# A nanobody at the helical face of a DUF2764 protein

The target was a bacterial DUF2764 domain-containing protein: MDKYYYLVSQLPFLTFDRELPINREQFLSEAEKWLSASEMKILLKADMNDFSYESTGSNIVKEYKDFEKHLRGELAKWRKARKNKSEYKLPVDMAGIDKGTPLDIERKLLFSRWAWIENKEEGHYFDLDFLLMYFIKLQILERLFTFDVQKGKERFMLLCESALKDIKPVSRTESFSTINHEQ

The starting binder was a 124-residue nanobody: QVQLVESGGGLVQAGDSLRLACAASGITSEIILMGWFRQAPGKEREYIARIYAEGNLPYYADSVKGRYTISRDNAKNTAYLQMNSLKPEDTANYYCAASDGSNDGPGNDRYNYWGQGTQVTVSS

This is the structural model for those sequences.
Amino acid sequence: MDKYYYLVSQLPFLTFDRELPINREQFLSEAEKWLSASEMKILLKADMNDFSYESTGSNIVKEYKDFEKHLRGELAKWRKARKNKSEYKLPVDMAGIDKGTPLDIERKLLFSRWAWIENKEEGHYFDLDFLLMYFIKLQILERLFTFDVQKGKERFMLLCESALKDIKPVSRTESFSTINHEQ
Amino acid sequence: QVQLVESGGGLVQAGDSLRLACAASGITSEIILMGWFRQAPGKEREYIARIYAEGNLPYYADSVKGRYTISRDNAKNTAYLQMNSLKPEDTANYYCAASDGSNDGPGNDRYNYWGQGTQVTVSS
């Protein structure tokens, strides 16, 4: 359905490891102009940090939570194997997380979430599922900038540049720190 | 059938605090959104705050941001508006509004229940 055409056409494009062009408060405020209260409730349940399995009202959010459960389950098995000095073969969607610093590993796990979403986006252009996936992507970007801007005041930092292909270089701005102070 | 009753209004001095409450009764379905509006004499109605049942990321108008806090008790279907550092410009009739999701309209059209209002007067 093209119900959300005007909203989607106004949203900035999101790119992994690109500066955050809009914060979640700005996104939700814009979405509220076009979405019903019931649709906003569904949107607010699309929280990547919420591990509840309560009804979300959305199949795509349920699928994302199932993916998140898979990701965490595989990590737990891998950590247990390392503690017991045995090997555990990680699935292909988690390839390479057994290497690097804890920060490198977290960035790779965020990219796994991002890649999962982009695979699901096919066929979703101006619908609620697009908005749900957009909101989760926004949360991924917020977390990326939190890792790189430990005490950074108002600047984005280039994140995961070596892990990203075909993504335009990120321009550093002061937007992220300012957004966090609006709460 | 759903009724919203505001309470907590009154006459206070500049710098004082007030806490408004809005209790919903006659509920037949979940109240998914509660909001506060105000209208000063001769002015258009202003949307000042709202909170969804999820409780995360409440909204505030710039005119009240940092001074007002909205919260809700979902078990009681009651929303609260804590108003601090009140100014004479905050003088208005304050209205509670709610949505059970039955209106499919965007913006303020989403609110399908309205209270009678409670007067807040801030003297200098």

The site consisted mainly of helices joined by a short loop at target Leu35 and Ser36. Numbering ran sequentially along each chain, without an antibody scheme. In the binder's CDR1 loop, Glu30, Ile32 and Leu33 covered target Ala37, Ser38 and Lys41. Arg50 and Tyr52 of CDR2, with Arg110 of CDR3, converged on target Glu32.

All structures and outcomes were computed rather than measured. Each variant was built from the best design so far, called the reference, and compared with it.

## CDR1 beside target Lys41

With glutamate 30 changed to aspartate and isoleucine 32 to glutamine, the complex was predicted to be looser. Binder Glu30 had formed a salt bridge with target Lys41, while Ile32 had rested against target Ala37, Ser38 and Lys41. The variant could not be placed reliably, so its contacts were unknown. A shorter acid or a polar amide may have fitted this patch less well, and the starting design remained the reference.

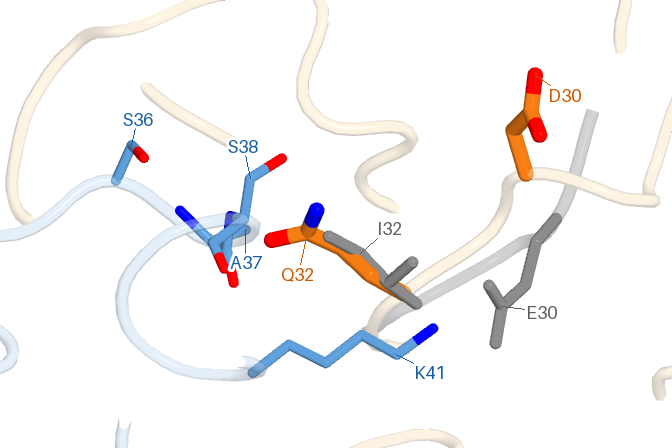
Glutamate 30 to aspartate and isoleucine 32 to glutamine, overlaid on the reference pose, with old side chains gray, new ones orange and target Ala37, Ser38 and Lys41 blue. In every panel, a dashed line is a polar contact in that particular model; a bond that most other predictions lack is treated as absent in the text.

## CDR2 and CDR3 across the helices

The thing to know about glycine 55 to arginine, asparagine 56 to glycine and glycine 105 to serine was that together they strengthened the predicted interaction. Binder Gly55 had made no lasting contact, whereas Arg55 formed salt bridges with target Asp47 and Asp50. Binder position 56 lost only glancing contacts, and 105 still just grazed target Ser36. Charge pairing was the likeliest explanation, although it was not isolated. All three substitutions were kept.

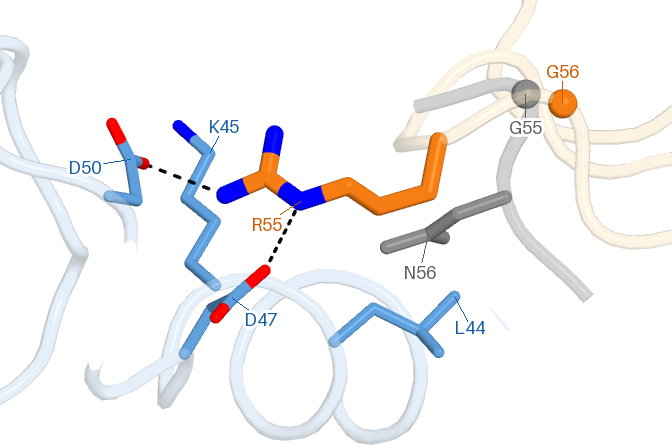
Glycine 55 to arginine and asparagine 56 to glycine, with target Leu44, Asp47 and Asp50.

As I saw it, arginine 50 to leucine with proline 106 to tyrosine was a gain for modelled binding. Binder position 50 traded its salt bridge with target Glu32 for packing against that residue, and Tyr106 lay against target Trp34 as the proline had. Elsewhere, binder Leu33 and Tyr59 gained contact with target Ala37 and Ser29, respectively. Glu32 may not have needed two arginine partners, or the aromatic ring may have suited Trp34. Both substitutions entered the reference.

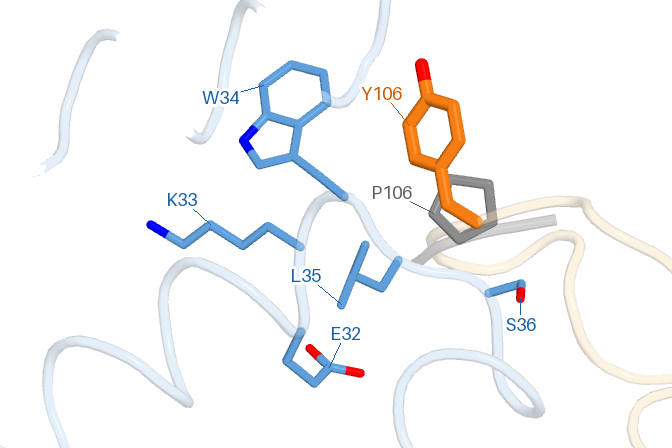
Proline 106 to tyrosine, with target Lys33, Trp34 and Leu35.

According to the prediction, glutamate 30 to leucine, tyrosine 52 to arginine and arginine 55 to serine made the binder far worse at holding the target. Binder Tyr52 had hydrogen-bonded to target Glu32 and lain against Met40 and Leu44, a partly nonpolar surface probably ill suited to arginine. The other substitutions removed the salt-bridge partners of target Lys41 and Asp47. No dependable pose emerged to separate these effects, and the set was dropped.

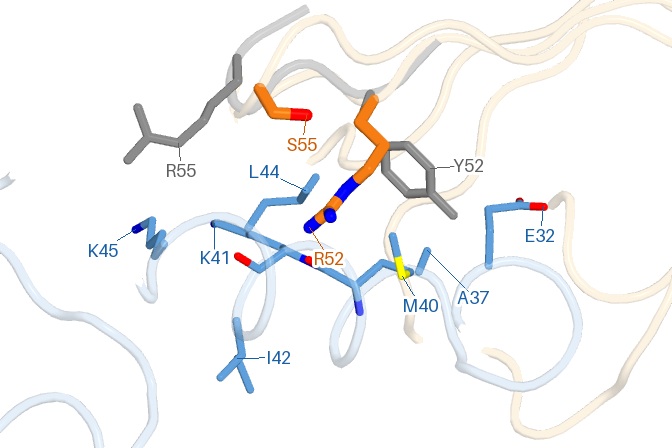
Tyrosine 52 to arginine and arginine 55 to serine, overlaid on the reference pose near target Glu32, Met40 and Leu44.

## Around target Ser36 and Ala37

The complex bearing aspartate 104 to tyrosine was predicted to be much looser, and the reference stood. Binder Asp104 had only brushed target Lys3 and Ser36, and the variant had no trustworthy placement. Such faint contacts did not explain the loss, though the aspartate may have supported the shape of CDR3.

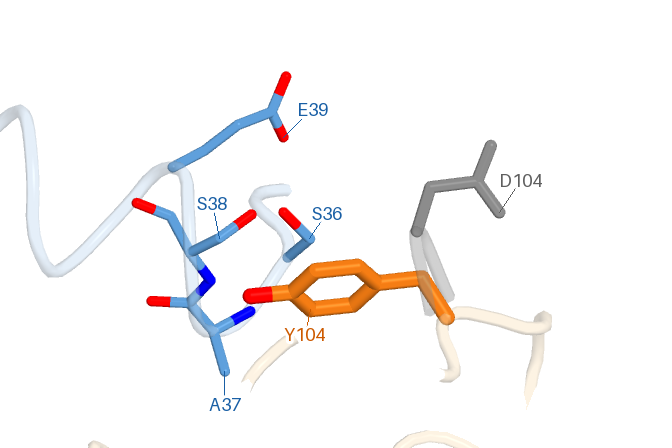
Aspartate 104 to tyrosine, overlaid on the reference pose near target Ser36, Ala37 and Ser38.

The point about serine 105 to proline was that it greatly weakened the computed interaction. Binder Ser105 had merely skimmed target Leu35, Ser36 and Ala37, yet with proline the docking became uncertain. Since glycine and serine had both been accommodated, proline may have restricted the backbone unfavorably. Serine stayed.

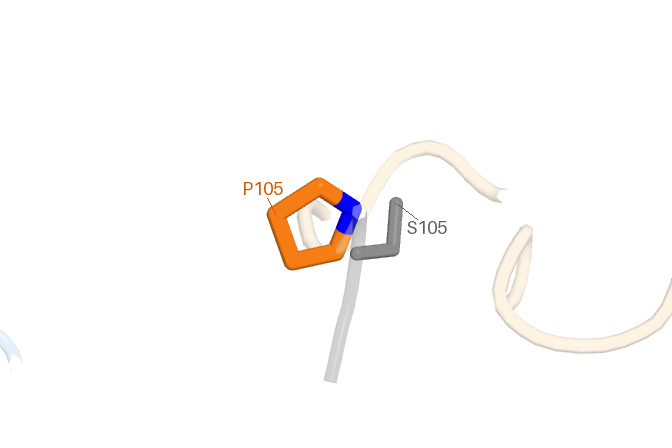
Serine 105 to proline, with no target residue near enough to draw.

In my reading, leucine 33 to tryptophan with arginine 55 to asparagine was a large loss for predicted binding. Binder Leu33 had touched target Ala37, while Arg55 had paired with target Asp47 and hydrogen-bonded to the Leu44 backbone. The variant found no convincing position and was discarded. Crowding by the indole, loss of the long cation, or both could have been responsible.

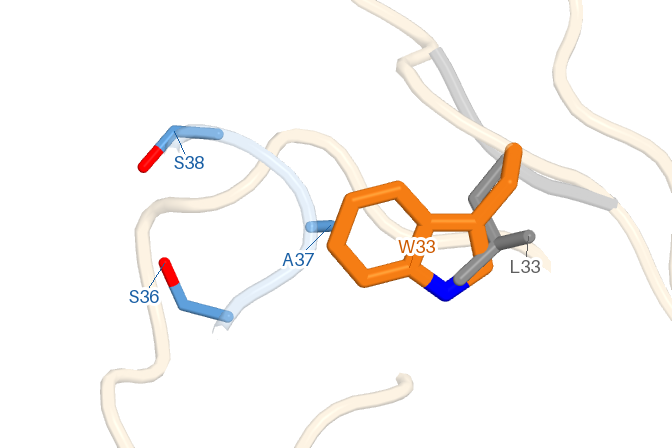
Leucine 33 to tryptophan, overlaid on the reference pose near target Ser36, Ala37 and Ser38.

## Along target Leu28 to Glu32

By the prediction, tyrosine 52 to lysine, leucine 57 to phenylalanine and tyrosine 59 to arginine left the binder much less able to hold the target. Binder Tyr52 had spanned target Glu32, Met40 and Leu44, Leu57 had met target Leu44, and Tyr59 had covered target Leu28, Ser29 and Glu32. New contacts could not be assigned. Replacing two rings with flexible cations plausibly cost packing, although the bulkier phenylalanine could also have interfered. None was kept.

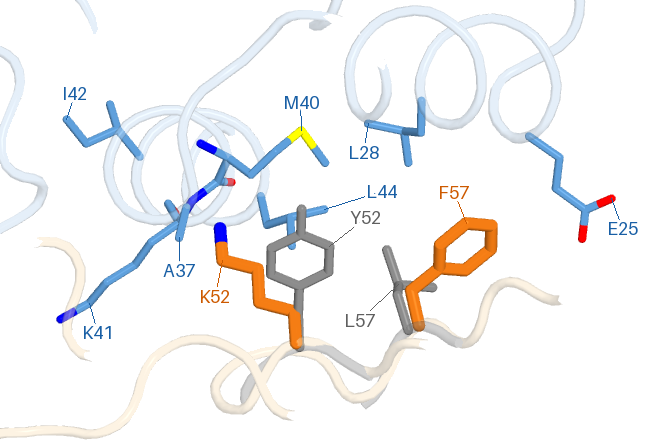
Tyrosine 52 to lysine and leucine 57 to phenylalanine, overlaid on the reference pose near target Leu28, Met40 and Leu44.

With proline 58 changed to alanine, the complex was expected to be tighter, and this variant became the reference. Neither residue made steady contact with the target, but neighboring binder Tyr59 gained hydrogen bonds to the backbone of target Leu28 and Ser29. Removing the proline ring probably let this segment settle differently.

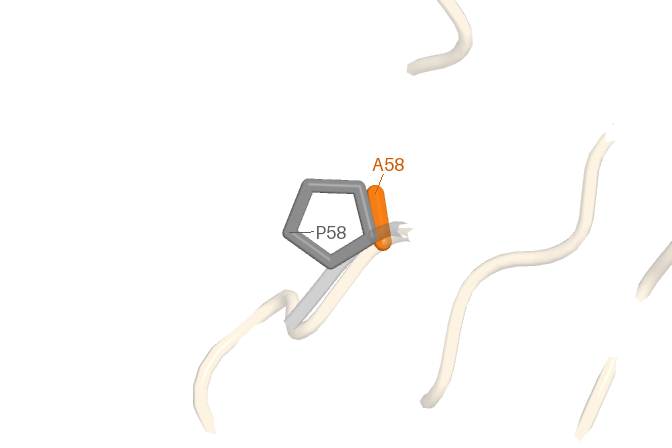
Proline 58 to alanine, with no target residue near enough to draw.

What mattered about arginine 55 to lysine, tyrosine 59 to glutamine and arginine 110 to lysine was that they jointly strengthened the modelled interaction. Binder Lys55 kept the salt bridge to target Asp50, packed against Asp47 instead of pairing with it, and hydrogen-bonded to the Leu44 backbone. Binder Gln59 retained the bond to target Leu28 but lost Ser29.

Binder Lys110 preserved the salt bridge with target Glu32 and added hydrogen bonds to the Glu32 and Leu35 backbone, which arginine had also made in the starting design. These backbone bonds may have helped, but no substitution could be credited alone. All three were carried forward.

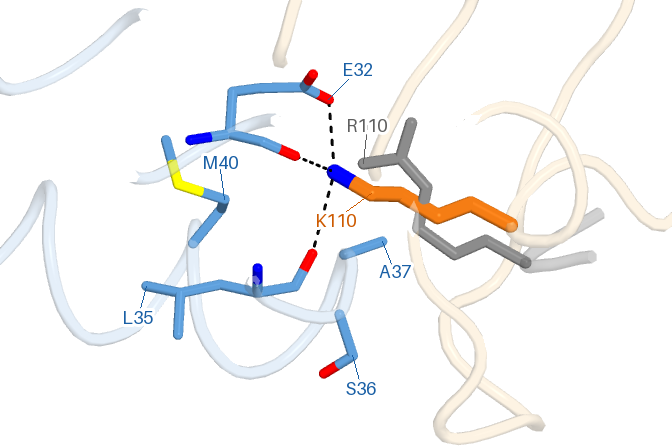
Arginine 110 to lysine, with target Glu32, Leu35, Ser36 and Ala37.

## CDR3 over the connecting loop

To my eye, glycine 101 to arginine, glycine 107 to aspartate and lysine 110 to arginine amounted to a heavy loss for predicted binding. The backbone of binder Gly101 had hydrogen-bonded to target Ser38, Gly107 had grazed target Lys33, and Lys110 had held target Glu32. No reliable complex emerged, and the reference was unchanged. Because arginine had served at 110 earlier, the added side chains at the glycines were the stronger suspects.

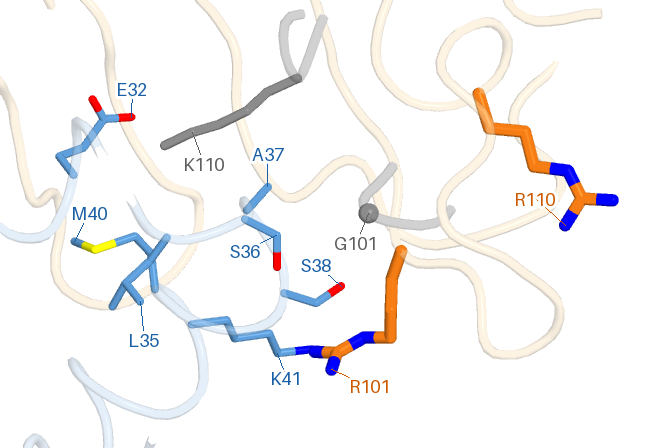
Lysine 110 to arginine and glycine 101 to arginine, overlaid on the reference pose near target Glu32, Leu35 and Ser38.

According to the calculation, lysine 110 to asparagine made the binder worse at holding the target. Binder Asn110 still lay against target Ser36 and Ala37 and bonded to the Ala37 backbone, but the Glu32 salt bridge and the backbone bonds to Glu32 and Leu35 disappeared. Binder Leu50 and Gly101 also lost their contacts. A short, neutral amide apparently lacked the necessary reach and charge, so lysine stayed.

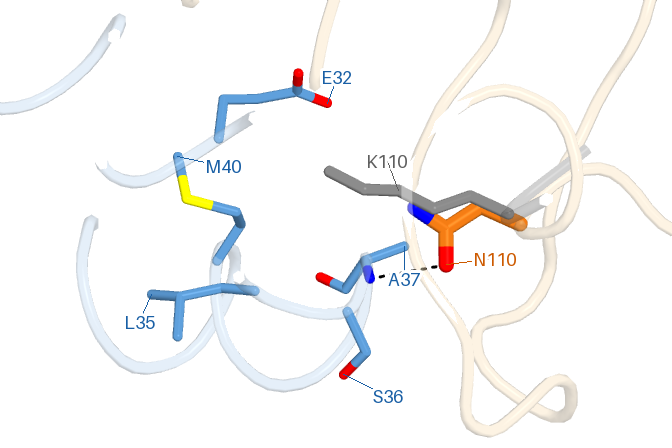
Lysine 110 to asparagine, with target Glu32, Leu35, Ser36 and Ala37.

## From the CDR1 edge to the center

The complex bearing glutamate 30 to aspartate was predicted to be about as tight as the reference, which was retained. The shorter binder Asp30 lost the salt bridge to target Lys41, while at target Ser38, binder Ile32 gained packing and Gly101 lost its hydrogen bond. The bridge therefore seemed dispensable. This pointed to Gln32 as the trouble in the first variant, although the surrounding sequence had since changed.

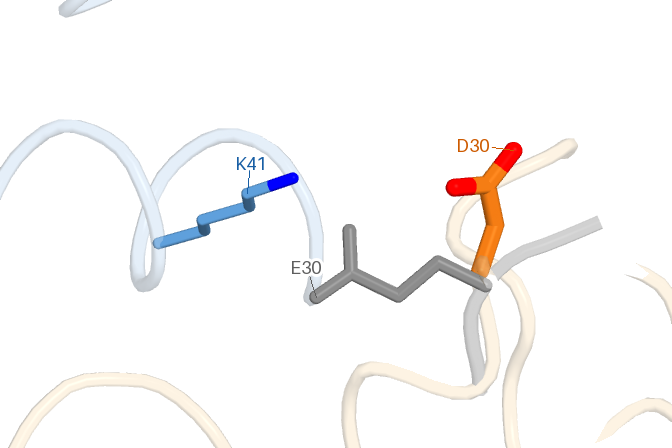
Glutamate 30 to aspartate, with target Lys41.

The thing to note about glutamate 30 to methionine, tyrosine 52 to valine and glycine 101 to serine was that they sharply weakened the predicted interaction. The original residues had engaged target Lys41, Glu32 and Ser38, respectively, whereas the variant lacked a credible pose and was set aside. Valine offered neither the hydroxyl nor the broad ring of binder Tyr52, a plausible cause, although losing Gly101 could also have mattered.

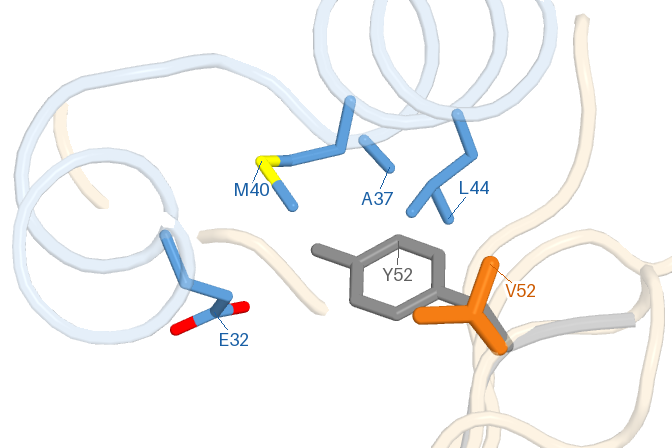
Tyrosine 52 to valine, overlaid on the reference pose near target Glu32, Ala37, Met40 and Leu44.

As I read it, serine 105 to asparagine with lysine 110 to leucine was a major loss for computed binding. Binder Ser105 had only skirted the target's connecting loop, while Lys110 had bonded to target Glu32 and Leu35. The new arrangement was unresolved, but leucine's side chain could supply neither charge nor hydrogen bonds, and asparagine may also have disturbed CDR3. Neither was adopted.

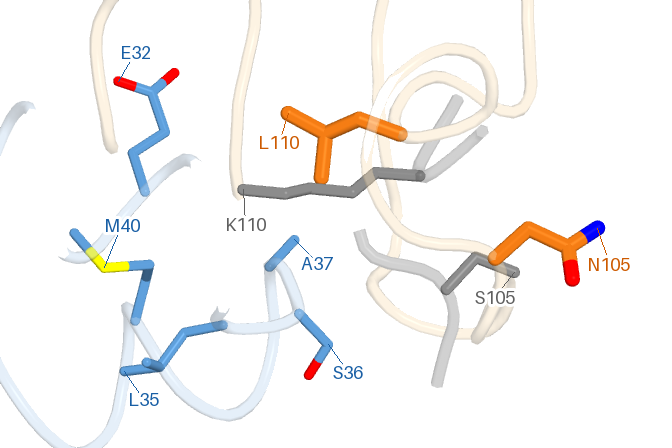
Lysine 110 to leucine and serine 105 to asparagine, with target Glu32, Leu35, Ser36 and Ala37.

## The interface as a whole

The best design carried Leu50, Lys55, Gly56, Ala58, Gln59, Ser105, Tyr106 and Lys110. Its interface was modelled with confidence, and it was predicted to bind far better than the start: QVQLVESGGGLVQAGDSLRLACAASGITSEIILMGWFRQAPGKEREYIALIYAEKGLAQYADSVKGRYTISRDNAKNTAYLQMNSLKPEDTANYYCAASDGSNDSYGNDKYNYWGQGTQVTVSS

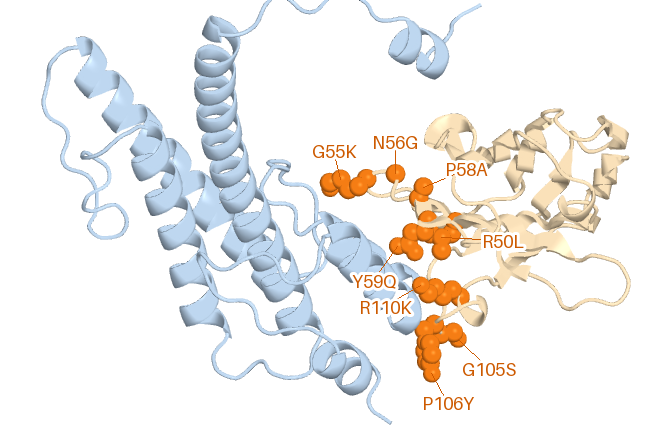
The final complex, with the target pale blue, the binder pale orange and side chains that differ from the start as orange spheres.

The predictions favored a binder that met target Glu32 with a long cation at 110 and a tyrosine at 52, whose ring also covered target Ala37, Met40 and Leu44. They also favored lysine or arginine at binder position 55, facing target Asp47 and Asp50, and alanine over proline at 58. Aliphatic residues at binder positions 32, 33 and 50, a hydrogen-bond donor at 59 and a ring at 106 completed the interface, though none was tested alone. The salt bridge from binder Glu30 appeared optional.

The clearest things to avoid in the binder were tyrosine at 104, proline at 105 and a short, neutral residue at 110. On the less direct evidence of combined substitutions, the predictions also argued against replacing Tyr52, making position 32 polar, or adding bulk at 33, 101 and 107.